Minibinder design against a lysophospholipase

The target is a lysophospholipase from Alphaproteobacteria, possibly a single domain of it.

Target sequence: MHLIKLAVGIESVDQLSKRQLKRFKEKGRCIHITRSYPRKLELREDFTSIYWVIKGNIQARQKIREVIEIKNDQSRSICHLVLDKKVVHTEIISHHPFRGWRYMNKNIPNDLILDNKNSRKIYLILKELCLV

Starting binder sequence: HKFDKKFSAAEMRTFRYFMKKLLEMIKRLRSLKKKERRYYKRLIRKALMKVYEEYKGNKKLRKEVKRLLRLLKKVQ

Folding the sequences together gives this model.
């Protein structure tokens, strides 16, 4: 079981990556704040992730390291998703925009992996072509 | 191992994902108007040729790319 959320204000995986890396460098952690705690989520190390919808497509994920519920005296709570700083490119799956986060249990996209530095330009060309 | 020495199983899975997507695009070319069909045919061919040249040491990958190039050539 994973989470899925719209990456509001993000137009590309590279843009998301830069933002998350900057957050990590400035604060030592990459935290995403949400209003509701995912009570059904069973966090599994090196597996459980949040998947990001960018410009109408699932395109990326980050591992969830920790989920922290923060309650105040007024019985309001917020949720901190402590994320791995690495943003991983995934297979492209069309997805309509939505508010908040949702659980994702089916049709989990695979990671897109390029270990060969010489093929990075080809990878970007192929990914851009498949977004059309 | 059933993969070429220079391509990991994970890399091959990524490549096959893109080949599947390109095949789907090739199949849809016939439903496009002539101008659009020519445009995307050129783009797909250019991408396939780049993959073919980049992965000279991967016989399985180059065979799949050649198959897609043949299918693309049949689209008029």
């Amino acid at each position: 079981m994973h989470l899925i959320k719209l990456a509001v204000g993000i137009e590309s995986v590279d843009q998301l990556s830069k933002r998350q890396l900057k957050r990590f460098k400035e604060k030592g952690r990459c935290i995403h704040i949400t209003r509701s705690y995912p009570r059904k989520l069973e966090l599994r190390e090196d597996f459980t992730s949040i998947y990001w919808v960018i410009k109408g497509n699932i395109q990326a994920r980050q591992k969830i390291r920790e989920v922290i519920e923060i309650k105040n005296d007024q019985s309001r709570s917020i949720c901190h998703l402590v994320l791995d700083k690495k943003v991983v490119h995934t297979e492209i799956i069309s997805h309509h925009p939505f508010r908040g986060w949702r659980y994702m249990n089916k049709n989990i996209p695979n990671d897109l992996i390029l270990d060969n530095k010489n093929s990075r330009k080809i990878y970007l060309i192929l990914k851009e072509l498949c977004l059309v | 191992h059933k993969f070429d020495k220079k391509f990991s199983a994970a890399e091959m899975r990524t490549f096959r994902y893109f080949m599947k997507k390109l095949l789907e695009m090739i199949k849809r070319l016939r439903s496009l108007k002539k101008k659009e069909r020519r445009y995307y045919k050129r783009l797909i061919r250019k991408a396939l040729m780049k993959v073919y040249e980049e992965y000279k040491g991967n016989k399985k990958l180059r065979k799949e790319v050649k198959r897609l190039l043949r299918l693309l050539k049949k689209v008029q």

All structures and changes in binding described here come from computation, not from measurement.

The first design makes the substitution T14M in the binder's first helix and ranks worse than the start. Thr14 rests against the target's Leu112 and hydrogen bonds to the backbone of Ile113. The methionine variant cannot be placed on the target with confidence. Methionine is longer and has no hydroxyl, so the loss of a short polar anchor on this target loop is a likely cause.

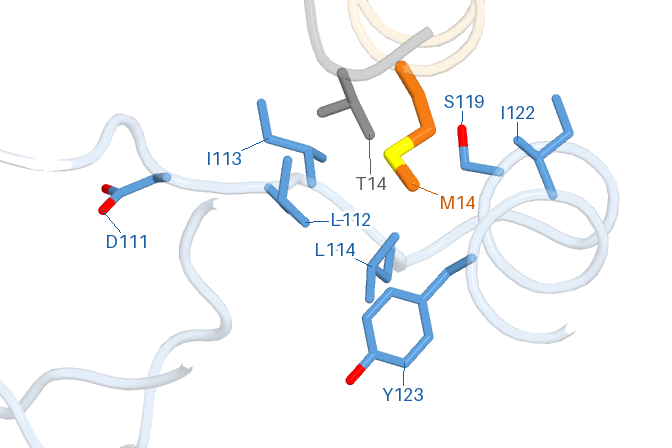
T14M beside target Leu112, Ile113 and Leu114, with the old side chain in gray, the new one in orange and target residues in blue. The close-ups each come from a single predicted structure, whose polar contacts are dashed; some don't hold up in repeat predictions, and the text doesn't count them.

With Y17H, predicted affinity falls sharply. The binder's Tyr17 lies against target Glu91 and Leu112 and makes a hydrogen bond to the backbone of Ile92. With histidine, the docking becomes uncertain. Its smaller ring probably cannot cover the same surface or reach that backbone.

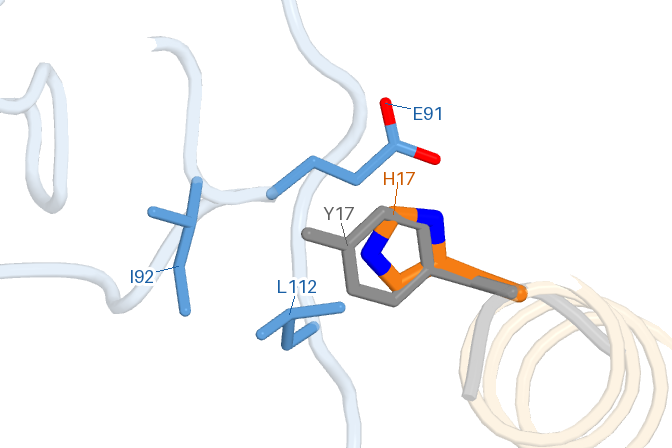
Y17H laid onto the earlier pose, with target Glu91, Ile92 and Leu112.

R13M, also in the first helix, is predicted to weaken binding greatly. The binder's Arg13 only grazes target Asn110, yet the variant has no reliable placement. The substitution removes a positive charge, but so faint a contact does not explain the size of the loss.

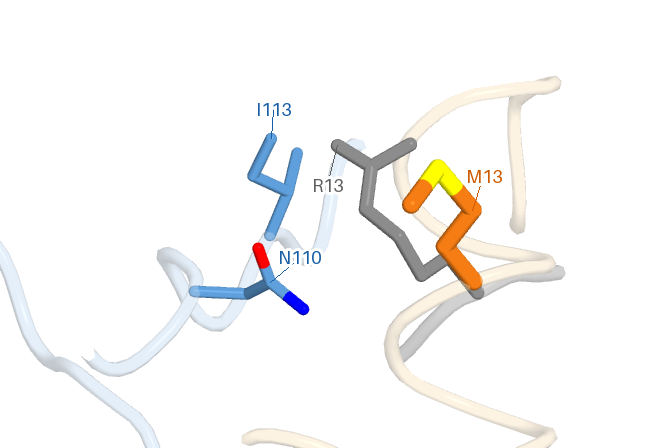
R13M laid onto the earlier pose, near target Asn110 and Ile113.

The modelled interaction gets weaker with F18V. The binder's Phe18 sits against Tyr123, Leu126 and Lys127 on a target helix, and with valine the binder's position is no longer well defined. Valine is still hydrophobic, but it is probably too short to reach across this patch.

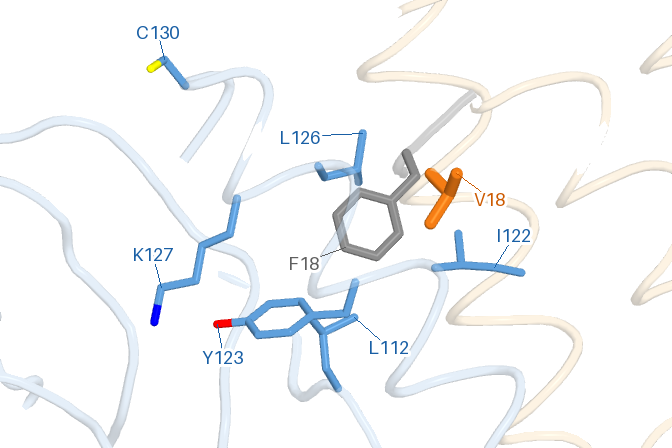
F18V among target residues including Tyr123, Leu126 and Lys127.

Y17F ranks worse than the starting design, which is still the running best. Phenylalanine keeps the ring that meets target Glu91 and Leu112, but the model yields no dependable complex. Only the hydroxyl is missing, which suggests that the hydrogen bond to the Ile92 backbone matters. The setback is smaller than with histidine, so the ring may contribute too.

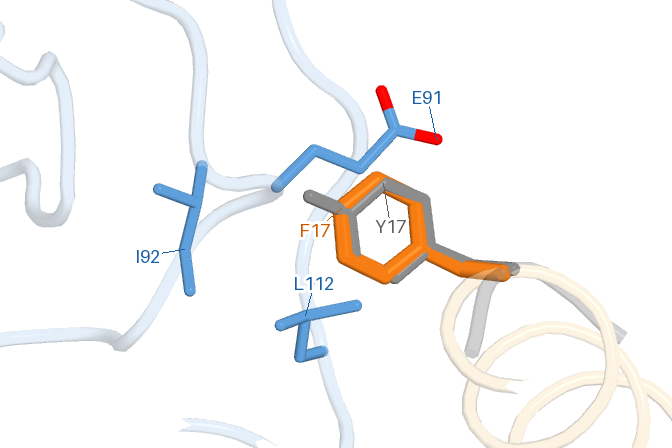
Y17F next to target Glu91, Ile92 and Leu112.

A10V lowers predicted affinity. The binder's Ala10 nestles against target Ile113, and the valine variant does not settle into a clear binding mode. There may be little room here for a branched side chain, and valine also suits a helix less well than alanine does.

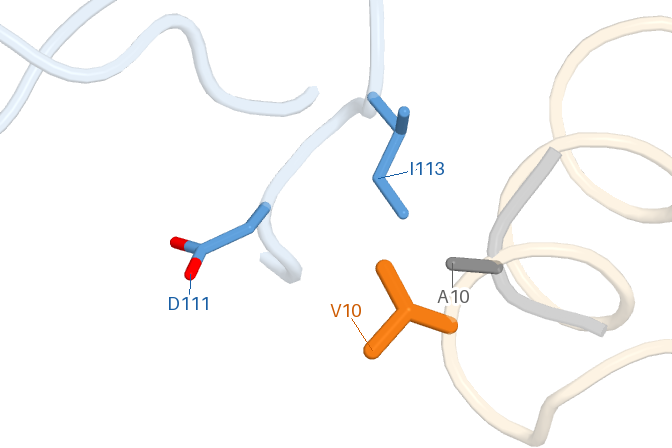
A10V beside target Asp111 and Ile113.

Reversing a charge with K21E makes the modelled interaction much weaker. The binder's Lys21 lies against target Cys130, while the glutamate variant cannot be docked reliably. Lysine's long hydrocarbon stem may suit this nonpolar neighbor better than a shorter acidic side chain does. Lys21 shows no salt bridge, so the contacts leave the role of charge open.

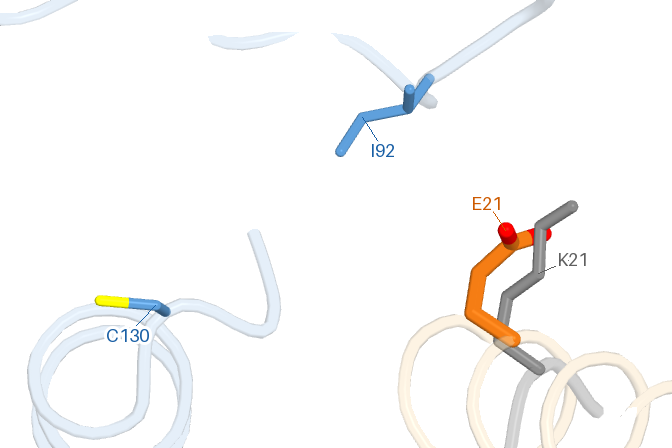
K21E near target Ile92 and Cys130.

L43Y, in the binder's second helix, leaves predicted affinity about unchanged. Leu43 contacts target Leu129, whereas the tyrosine meets Ile125 and Glu128 and hydrogen bonds to the latter. The binder shifts, bringing its Phe18 to target Ser119, Lys21 to Leu126 and Tyr40 to Leu129. The new arrangement seems to be an even trade, and the substitution is not kept.

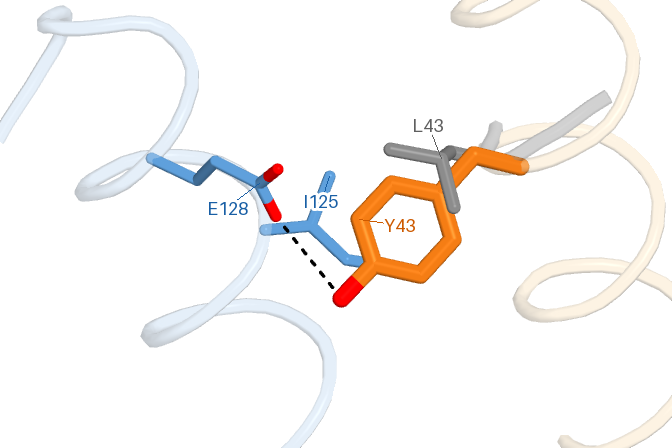
L43Y with target Ile125 and Glu128, the old binder laid onto the new pose.

F18W is predicted to weaken binding. In place of the fit between Phe18 and target Tyr123, Leu126 and Lys127, the model gives only an uncertain placement. The larger, rigid ring system may crowd the target helix. Taken with the valine result, this suggests that the site is sensitive to size and shape as well as hydrophobicity.

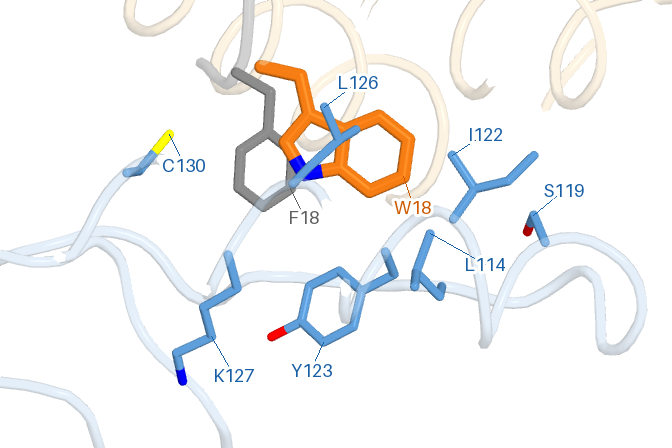
F18W laid onto the earlier pose, among target residues including Ile122, Tyr123 and Leu126.

With L61A, in the binder's third helix, the modelled interaction gets stronger. Neither the leucine nor the alanine keeps up any contact with the target. The binder shifts, however: its Glu11 gains a hydrogen bond to target Asn116, Phe18 reaches Ser119, and Lys21 meets Leu131. The effect is presumably indirect, perhaps through the way the binder's helices fit together. This design becomes the running best.

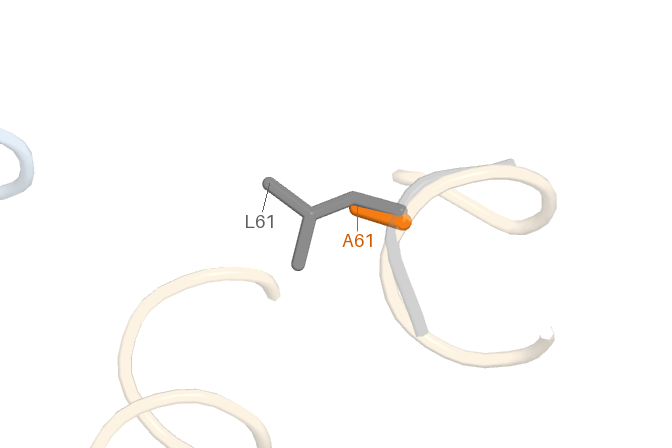
L61A, with no target residue near enough to be drawn.

Adding A9K makes no real difference to the ranking. Position 9 of the first helix stays clear of the target with either side chain, so the added charge apparently finds no partner. Ala9 stays.

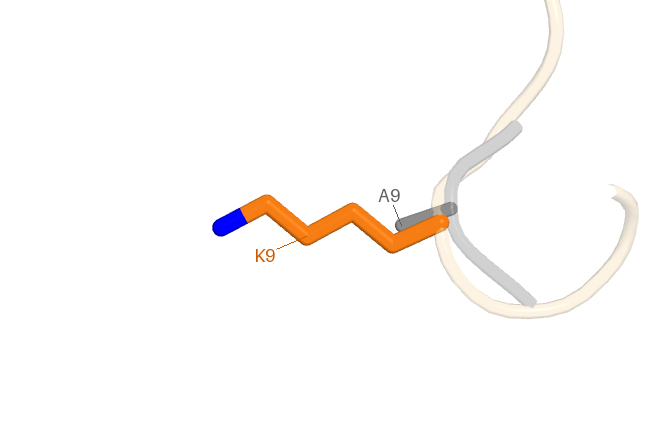
A9K, too far from the target for any of its residues to appear.

Predicted affinity rises with F18M. In the running best, the binder's Phe18 touches target Leu112, Leu114, Ser119, Ile122, Tyr123 and Leu126, while methionine confines itself to Ile122 and Leu126. As the binder shifts, its Arg28 hydrogen bonds to the backbone of target Val132, Tyr39 hydrogen bonds to Glu128, and Tyr40 meets Leu129. The binder's Glu11 loses its bond to Asn116 but also escapes the like charge of Asp115, and Arg13 leaves Asn110.

Methionine is longer than valine and more flexible than either aromatic, so it may reach the hydrophobic patch while letting the rest of the binder seat better. F18M joins L61A in the running best.

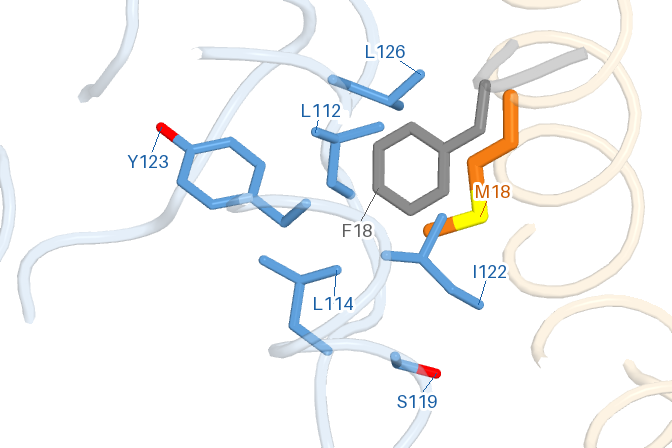
F18M among target residues including Leu112, Ile122, Tyr123 and Leu126.

The design with L43Q ranks worse. The binder's Leu43 now lies against target Glu128 and Leu129, and glutamine keeps only the Leu129 contact. Elsewhere, Arg28 loses its bond to the target's Val132 backbone and Ile44 parts from Leu129. These losses around the target's C-terminal end may account for the drop, and Leu43 is retained.

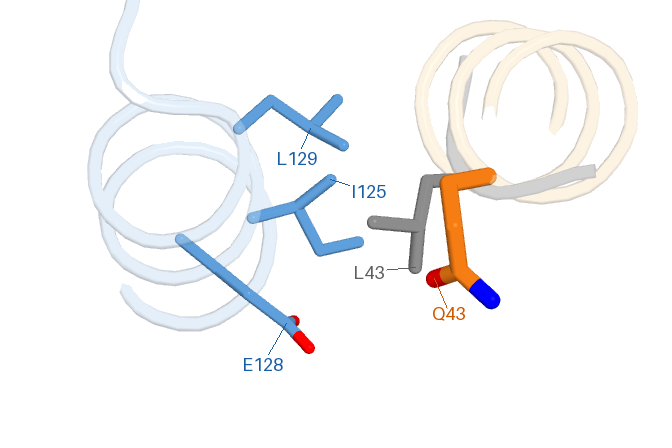
L43Q facing target Ile125, Glu128 and Leu129.

V51A, in the second helix, is predicted to strengthen binding. The binder's Val51 presses against target Ile122, which alanine only brushes. The binder's Tyr17 gains contact with target Val132, and Lys21 with Leu126 and Leu131. In exchange, Arg28 and Tyr40 let go of Val132, and Ile44 of Leu129. A smaller side chain may let the first helix settle more snugly against the target. The running best now carries L61A, F18M and V51A.

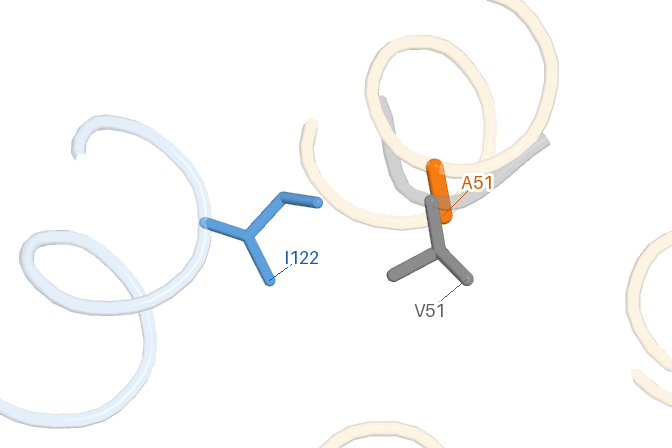
V51A opposite target Ile122.

The ranking holds roughly steady with E24D. Glu24, in the binder's first helix, just skims target Leu131, and the shorter aspartate makes no lasting contact. The charge is preserved and the lost contact is marginal, which probably explains the neutral result. The substitution is not carried forward.

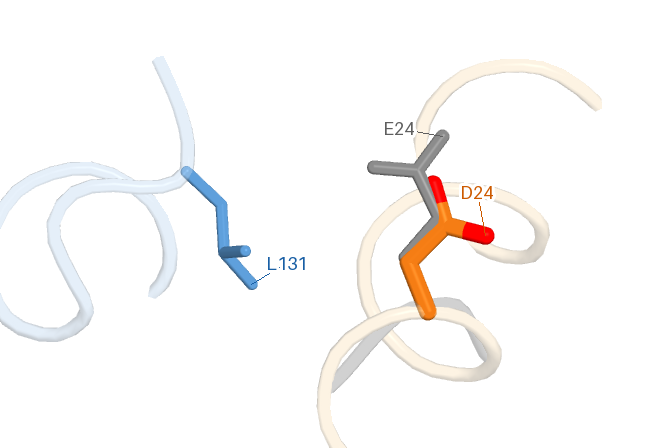
E24D near target Leu131.

L43N gives about the same predicted affinity as the running best. Like glutamine, asparagine keeps the contact with target Leu129 and gives up Glu128. This time the binder's Tyr39 picks up Leu129, Lys50 picks up Ile125, and Lys21 trades Leu131 for Val132. These adjustments may compensate, so polarity alone cannot explain the glutamine result, which also came before V51A. Leu43 remains in place.

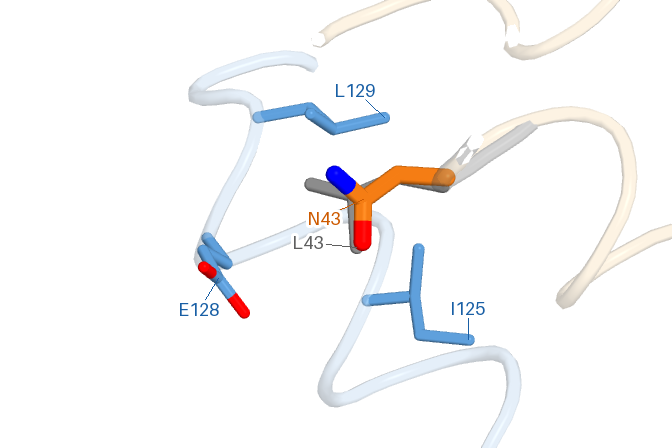
L43N alongside target Ile125, Glu128 and Leu129.

The modelled interaction becomes far weaker with Y17K. The binder's Tyr17 bridges target Glu91, Leu112 and Val132 and still bonds to the Ile92 backbone. Lysine holds none of these contacts, and the binder adopts a different pose. Although it could in principle pair with Glu91, a positive charge seems no replacement for the ring and its hydroxyl.

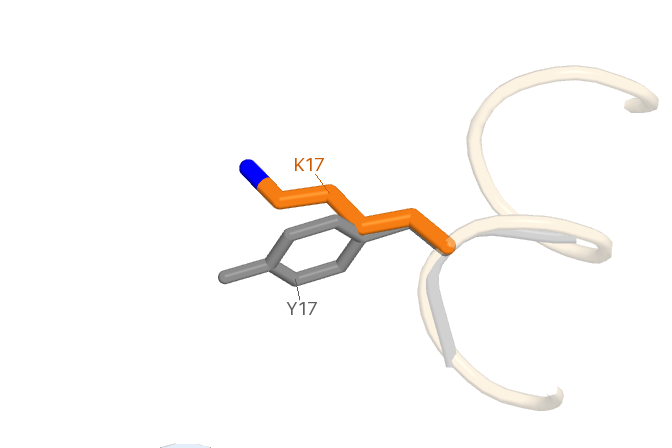
Y17K with the old binder laid onto the new pose and no target residue close enough to draw.

M18N sends predicted affinity down steeply. The binder's Met18 sits against target Ile122 and Leu126, whereas asparagine makes only a glancing contact with Leu129 in a different binding arrangement. A short polar amide is probably a poor match for this hydrophobic patch, so Met18 is kept.

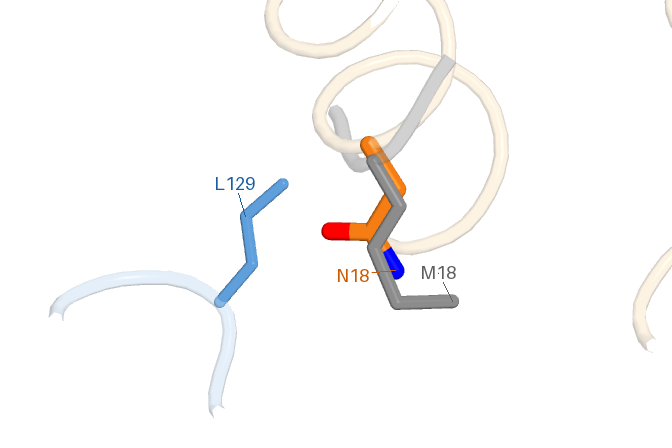
M18N near target Leu129, with the old binder laid onto the new pose.

Y40K, in the second helix, ranks about level with the running best. The binder's Tyr40 leans on target Leu129, and lysine does the same. Its hydrocarbon stem apparently serves as well as an aromatic ring here. With no predicted gain, the substitution is left out.

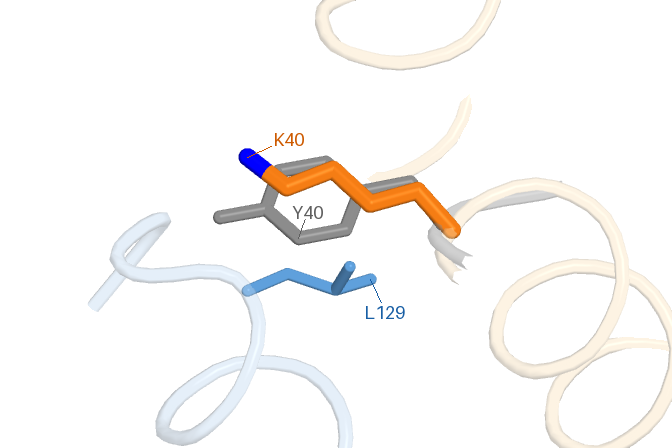
Y40K beside target Leu129.

The best design overall combines F18M, V51A and L61A. It ranks far better than the start, and its interface is predicted with confidence.

Final binder sequence: HKFDKKFSAAEMRTFRYMMKKLLEMIKRLRSLKKKERRYYKRLIRKALMKAYEEYKGNKKARKEVKRLLRLLKKVQ

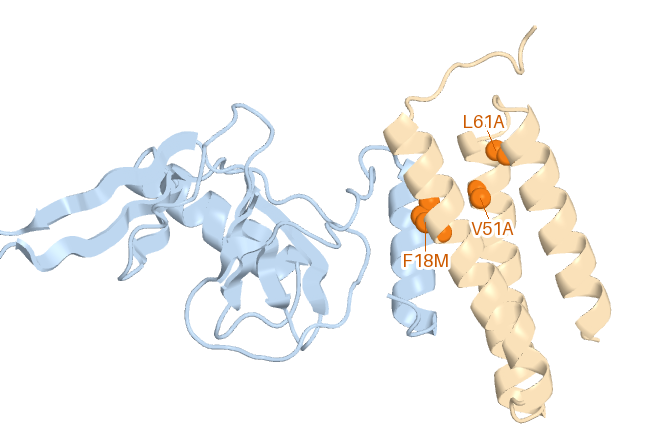
The whole final complex, with the target in pale blue, the binder in pale orange and the side chains that differ from the start as orange spheres.

Against this target, the predictions favor a first helix anchored to the loops at Glu91–Ile92 and Leu112–Ile113. That means a small Ala10 beside Ile113, with Thr14 and Tyr17 hydrogen bonding to the target backbone. Along the target helix, they favor flexible, hydrophobic Met18 on Ile122 and Leu126, and the long side chain of Lys21 on Leu126 and Leu131. The binder's Leu22 and Met25 extend this nonpolar surface, and its Tyr39, Glu54 and Tyr55 add hydrogen bonds to target Glu128, Asn116 and Asn118, and Ser119, though none of these binder residues is varied here.

Alanine is favored at binder position 51, opposite Ile122, and at position 61, away from the interface. Positions 9, 24 and 40 tolerate the substitutions tried, and position 43 accepts tyrosine or asparagine without gain. The predictions argue against replacing Thr14 with methionine or Tyr17 with even a close relative, and against valine at 10, methionine at 13, glutamate at 21 and glutamine at 43. At position 18, they disfavor side chains that are short, polar or very bulky.